Interviewer: The target is an Arm DNA-binding domain-containing protein from Bacteroidota.

Target sequence: MNIKRNIIFALESRKKNGVPITENVPIRMRVIFASQRIEFTTGYRIDTAKWDADKQRVKNGCTNKLKLSASEINADLLRQYTEIQNIFKEFEVQNVLPTPAQIKDSFNARMKD

Starting binder sequence: MSFTFEEILAQIFEAVQEDPEKLAAYKLFLEMRGLFERMFERLKGRASESEILAYLLEIIDDVYRDQQ

Structure prediction before any mutation:
Amino acid sequence: MNIKRNIIFALESRKKNGVPITENVPIRMRVIFASQRIEFTTGYRIDTAKWDADKQRVKNGCTNKLKLSASEINADLLRQYTEIQNIFKEFEVQNVLPTPAQIKDSFNARMKD
Amino acid sequence: MSFTFEEILAQIFEAVQEDPEKLAAYKLFLEMRGLFERMFERLKGRASESEILAYLLEIIDDVYRDQQ
Repeated sequence: MNIKRNIIFALESRKKNGVPITENVPIRMRVIFASQRIEFTTGYRIDTAKWDADKQRVKNGCTNKLKLSASEINADLLRQYTEIQNIFKEFEVQNVLPTPAQIKDSFNARMKD
Repeated sequence: MSFTFEEILAQIFEAVQEDPEKLAAYKLFLEMRGLFERMFERLKGRASESEILAYLLEIIDDVYRDQQ
């Protein structure tokens, strides 16, 4: 079985008094498959000016509010991406189409360690 | 300064325990505690206890909003 999926990282758009918030914005992971959508918090926040939306990563040399580096944040985003891909590969090997709840539970189990 | 991740979790619990929605978000946050514990270990000695606590409380709010 081959399960078509799209995994993206994007900033959560928020506004304060009609003005877009540009500092300390949450980074979200969005998993799209079988016309369904799952949203995950990545645990990271970044300023919009420091986010490369085309590459879906924190710009090199930047840090967040807690002084976590671009390399530290981007490594963990890549880890989360890889874990999602591995979860889908497990369902493909079993020839089972997962539900959103199954994907979410599997990812949370991997992040608990 | 010497503080542990368990002490941070206890402070978060005290901050959210009287708000059922925030307490539910805290329980969901704990499902990913390994991620946050590794983040805490990277920050220890680089950020203050109060800065780490404030940041993790923001993340719990993000978890809550993701469930809405």

Designer: Every structure and outcome here is a computational prediction, with no assay behind it.

Interviewer: Is the predicted effect of the binder mutation Met39→Ile on affinity positive, negative, or null?

Designer: Positive, and large. On the binder's second helix, isoleucine rests against the target's Gly43 and Tyr44, just as methionine does. Its stiffer, branched side chain may seat the helix better, since contacts appear elsewhere, including a salt bridge from binder Arg42 to target Asp76. This design becomes the running best.

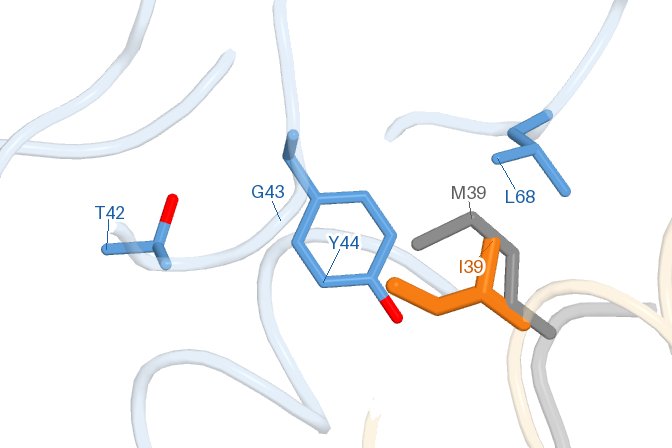
Met39→Ile beside target Gly43 and Tyr44, with the old side chain gray, the new one orange and target residues blue. Here and below, any dashes link polar atoms that lie close in one sampled model; a bond that most other predictions lack is treated as absent in the text.

Interviewer: Tell me whether Met32→Gln + Leu35→Tyr gains or loses predicted affinity.

Designer: It gains. Both sit on the second helix. Gln32 keeps methionine's packing against target Asn108 and Met111 and adds a hydrogen bond to Asn108. Leu35 contacts only Met111, whereas tyrosine also reaches the target's Thr42, Asp76 and Gln80, hydrogen bonding to Gln80 and the Thr42 backbone. Side chains that both pack and hydrogen bond seem to suit this partly polar surface, though I can't divide the credit. Both carry forward.

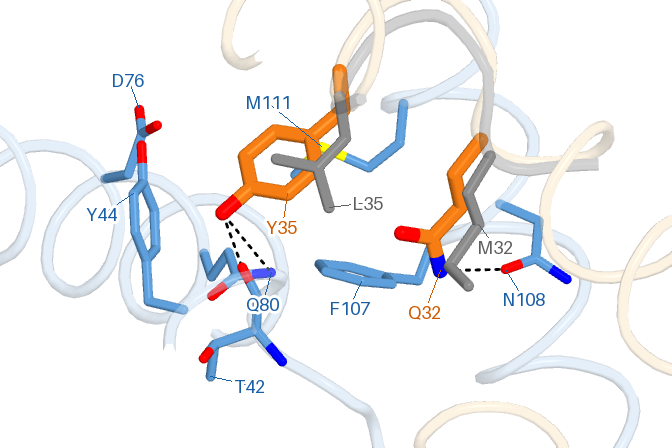
Met32→Gln and Leu35→Tyr with target Thr42, Asp76, Gln80, Asn108 and Met111.

Interviewer: What is the expected affinity change for Asp62→Gln + Val63→Ile?

Designer: A large decrease. On the third helix, Asp62 forms salt bridges with target Arg14 and Arg45. Neutral glutamine loses both, although it hydrogen bonds to the target's Arg28 and Thr41. Val63 packs against Thr41, but isoleucine finds no steady partner. Either change could be responsible, and neither is kept.

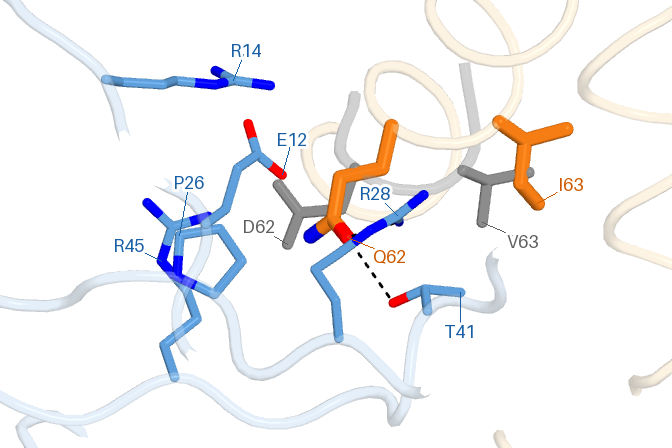
Asp62→Gln and Val63→Ile with target Arg14, Arg28, Thr41 and Arg45.

Interviewer: Does Asp66→Ala have a positive, negative, or null effect on modelled affinity?

Designer: Positive. Near the end of the third helix, aspartate forms a salt bridge with target Arg28 and a hydrogen bond to the Thr41 backbone, but lies close to the negative Glu39. Alanine gives up those bonds and packs against the target's Glu39 and Phe40, while binder Arg65 gains a salt bridge to target Glu12. Relief from repulsion probably outweighs the lost bonds. Ala66 joins the running best.

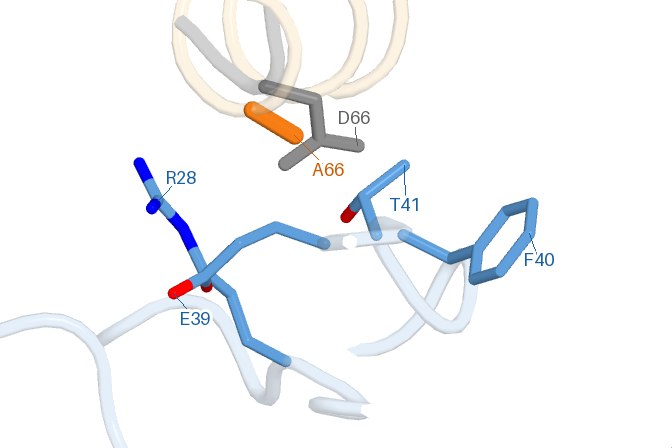
Asp66→Ala with target Arg28, Glu39, Phe40 and Thr41.

Interviewer: Is Ile59→Val predicted to gain or lose affinity?

Designer: Neither; it is about unchanged. Both branched side chains pack from the third helix against target Gly43, so isoleucine's extra carbon appears dispensable. The running best keeps Ile59.

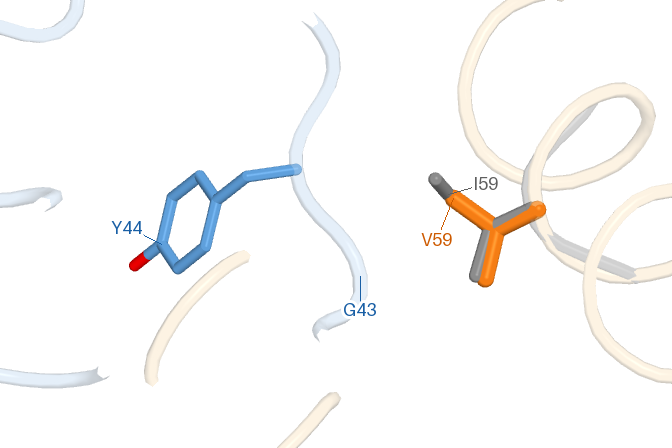
Ile59→Val near target Gly43 and Tyr44.

Interviewer: What affinity change is expected for Glu58→Pro?

Designer: A steep decrease. Glu58 hydrogen bonds to target Asn24 and both packs and forms a salt bridge with Arg45. Proline only grazes Arg45. It also lacks the backbone hydrogen a helix needs, so it may distort the third helix. Glu58 stays.

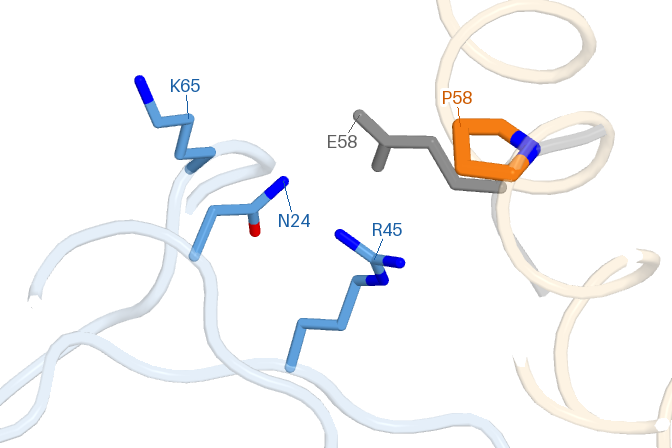
Glu58→Pro with target Asn24, Arg45 and Lys65.

Interviewer: For Val63→Lys, is the predicted effect positive, negative, or null?

Designer: Strongly negative. Lysine keeps valine's packing against target Thr41 and even adds a hydrogen bond to it, but binder Tyr35 and Ile39 lose some of their packing. A longer side chain may fit poorly here, which would also agree with the earlier design containing Ile63. Valine stays.

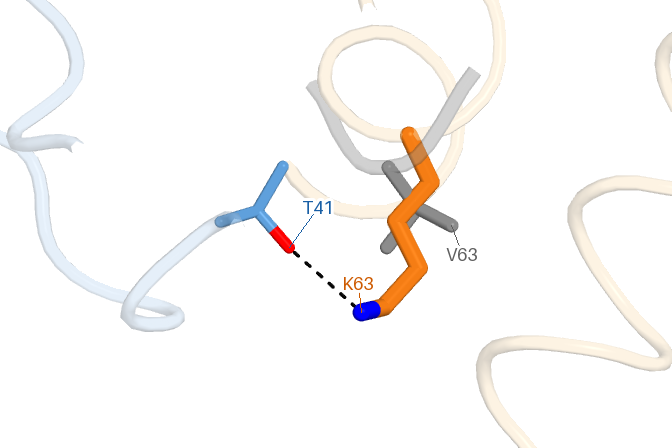
Val63→Lys beside target Thr41.

Interviewer: Tell me whether Glu31→Leu + Ile59→Val gains or loses affinity in the predictions.

Designer: Neither. On the second helix, leucine keeps glutamate's packing against target Asn108 but cannot make its hydrogen bond. Val59 still meets target Gly43. Since Val59 alone changes little, that hydrogen bond seems to contribute little too. Neither mutation is kept.

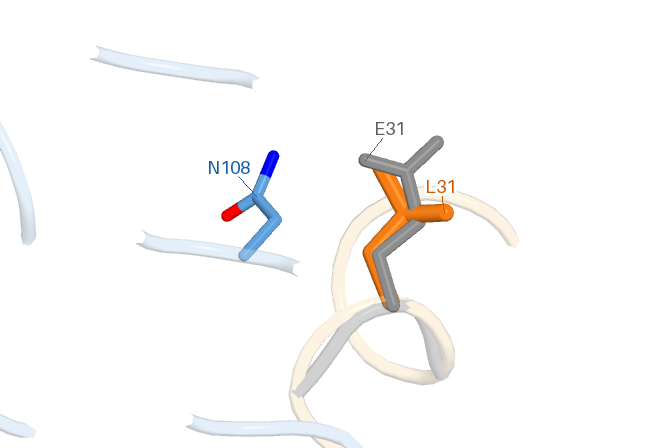
Glu31→Leu beside target Asn108.

Interviewer: What is the expected affinity change for Glu31→Arg?

Designer: None to speak of. Arginine also packs against target Asn108 without the hydrogen bond. Negative, neutral and positive side chains fare alike, suggesting that charge hardly matters here. Glu31 remains.

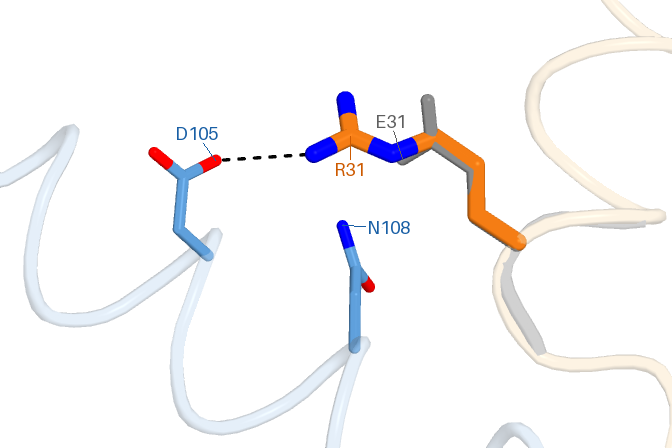
Glu31→Arg with target Asp105 and Asn108.

Interviewer: Is the computed effect of Ala47→Val + Glu58→Pro positive, negative, or null?

Designer: Negative, by a wide margin. Position 47, in the loop before the third helix, only brushes target Leu66 with either side chain. Proline again removes the bonds to target Asn24 and Arg45, and binder Gln32 loses its contacts. Proline alone is enough for a large drop, so this says little about valine. Both are discarded.

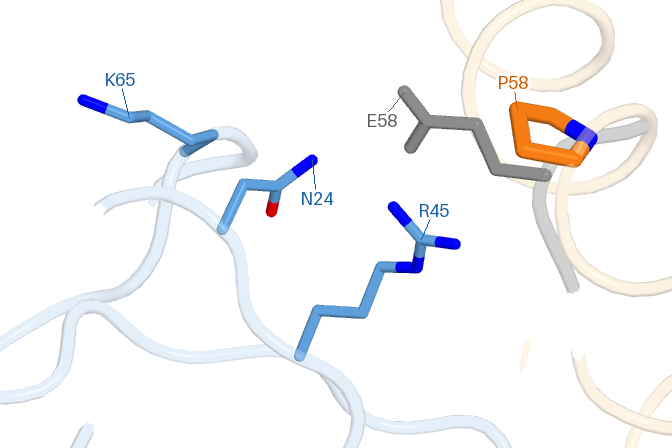
Glu58→Pro with target Asn24, Arg45 and Lys65.

Interviewer: Does Glu51→Phe gain or lose predicted affinity?

Designer: It loses a great deal. Early in the third helix, glutamate and phenylalanine alike scarcely reach target Leu66. Farther away, binder Gln32 lets go of target Asn108, but the local contacts don't explain the result. Glu51 stays.

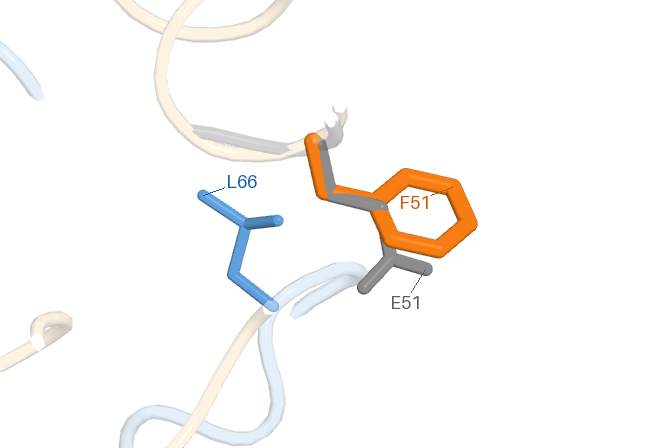
Glu51→Phe near target Leu66.

Interviewer: What affinity change is expected for Gln32→Leu + Ala47→Phe?

Designer: A large decrease. Phenylalanine packs against target Leu66, which alanine hardly reaches. Leu32 still touches target Asn108 but loses glutamine's hydrogen bond to it and the packing against Met111. Binder Glu31 and Gly34 lose contacts too. That stretch of helix may be loosening, though either mutation could be the cause. The running best is unchanged.

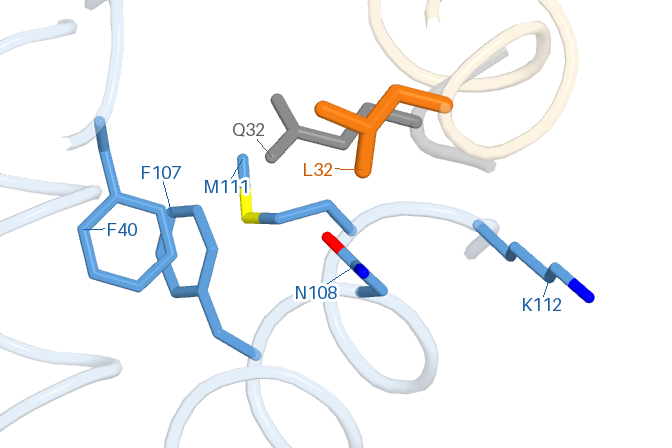
Gln32→Leu with target Asn108 and Met111.

Interviewer: Is the modelled effect of Ala66→Phe positive, negative, or null?

Designer: Essentially null. The ring keeps alanine's contacts with target Glu39 and Phe40 and spreads to Glu12, Pro26, Arg28 and Thr41. Meanwhile, binder Glu58 loses its salt bridge to target Arg45, and binder Asp61 and Asp62 lose theirs to Arg14. The added packing and lost charge pairs may cancel. Ala66 stays.

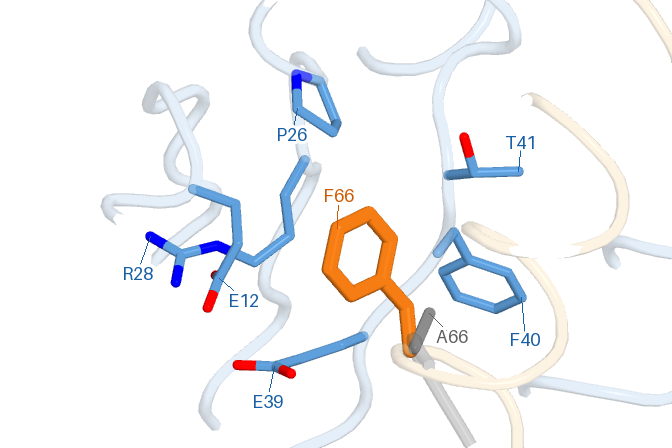
Ala66→Phe with target Glu12, Pro26, Arg28, Glu39, Phe40 and Thr41.

Interviewer: Tell me whether Arg33→Lys + Glu58→Pro is predicted to gain or lose affinity.

Designer: It loses heavily. At position 33 on the second helix, either positive side chain only skims target Met111 and Lys112. Proline once more gives up the bonds to target Asn24 and Arg45, which makes it the likely cause. Neither is carried forward.

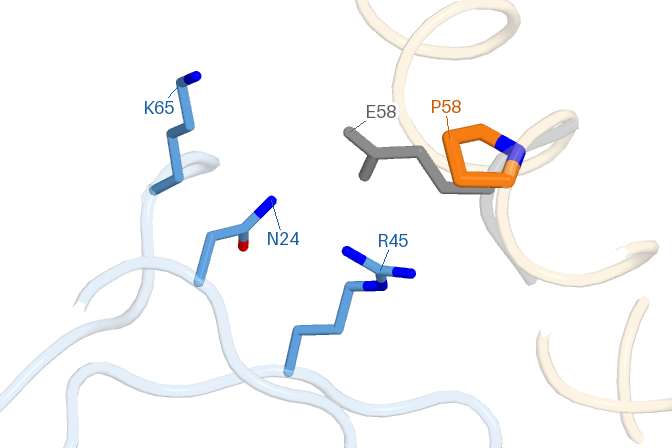
Glu58→Pro with target Asn24, Arg45 and Lys65.

Interviewer: What is the expected affinity change for Tyr55→Trp?

Designer: Very little. From the third helix, both aromatic side chains pack against target Leu66 and hydrogen bond to the backbone of target Gly43. Tryptophan's ring NH can presumably stand in for tyrosine's hydroxyl. Tyr55 remains.

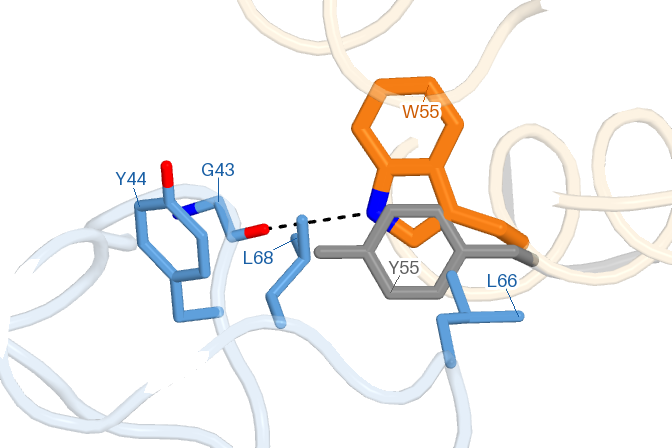
Tyr55→Trp with target Gly43, Tyr44 and Leu66.

Interviewer: Is the predicted effect of Leu43→Lys positive, negative, or null?

Designer: Strongly negative. On the second helix, leucine packs against target Leu66 and Leu68. Lysine touches both and adds a hydrogen bond to the Leu66 backbone, but binder Arg46 loses its bond to the backbone of target Lys67. Placing a charge against two leucines probably costs more than the new bond repays. Leu43 stays.

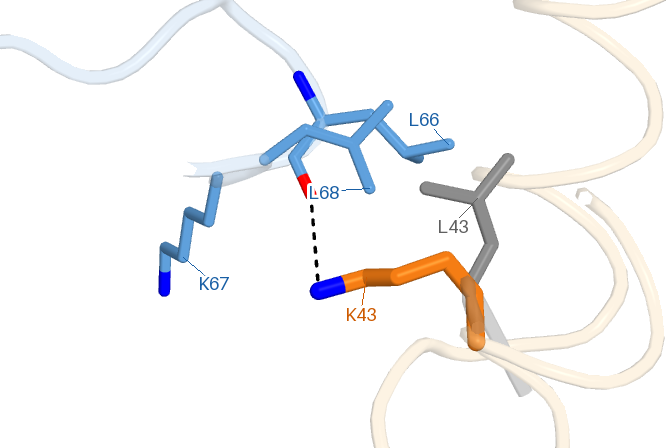
Leu43→Lys with target Leu66, Lys67 and Leu68.

Interviewer: Does Asp62→Trp gain or lose computed affinity?

Designer: It loses a great deal, and the complex has no reliable predicted arrangement, so I can't describe the new contacts. Aspartate pairs with target Arg14 and Arg45 and packs against Pro26 and Thr41. A bulky neutral ring cannot form those salt bridges and may not fit. Asp62 stays.

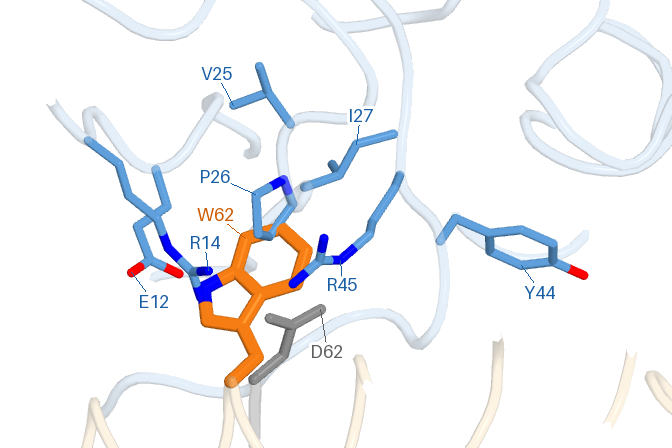
Asp62→Trp laid onto the earlier design's pose, with target Arg14, Pro26 and Arg45.

Interviewer: Which design is best overall?

Designer: The one carrying Met32→Gln + Leu35→Tyr + Met39→Ile + Asp66→Ala. Its predicted binding is far better than the starting design's, and its interface is modelled with confidence.

Final binder sequence: MSFTFEEILAQIFEAVQEDPEKLAAYKLFLEQRGYFERIFERLKGRASESEILAYLLEIIDDVYRAQQ

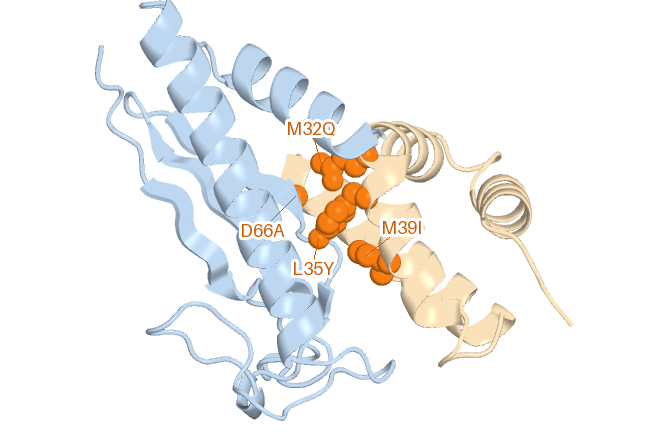
The whole final complex, with the target pale blue, the binder pale orange and side chains that differ from the start as orange spheres.

Interviewer: What does this target want from a binder?

Designer: On the binder's second helix, the predictions favor isoleucine at 39 against target Gly43 and Tyr44, and hydrophobic leucine at 43 against target Leu66 and Leu68. They favor Gln32 and Tyr35 as a pair, combining packing with hydrogen bonds between target Thr42 and Asn108. Binder Arg42 and Arg46 pair with target Asp76 and Glu72, though no design tests their importance.

On the third helix, they favor acidic side chains at 58 and 62, facing the target's Arg45 and Arg14, and compact valine at 63 against target Thr41. Position 66, beside target Glu39, does better uncharged, with alanine and phenylalanine about equal. Position 55 accepts tyrosine or tryptophan, 59 accepts isoleucine or valine, and 31 tolerates glutamate, leucine or arginine.

They disfavor proline at 58, lysine at 43 or 63, tryptophan at 62 and, for unclear reasons, phenylalanine at 51. An extra hydrogen bond or broader packing does not by itself improve predicted binding, especially when established contacts are lost elsewhere.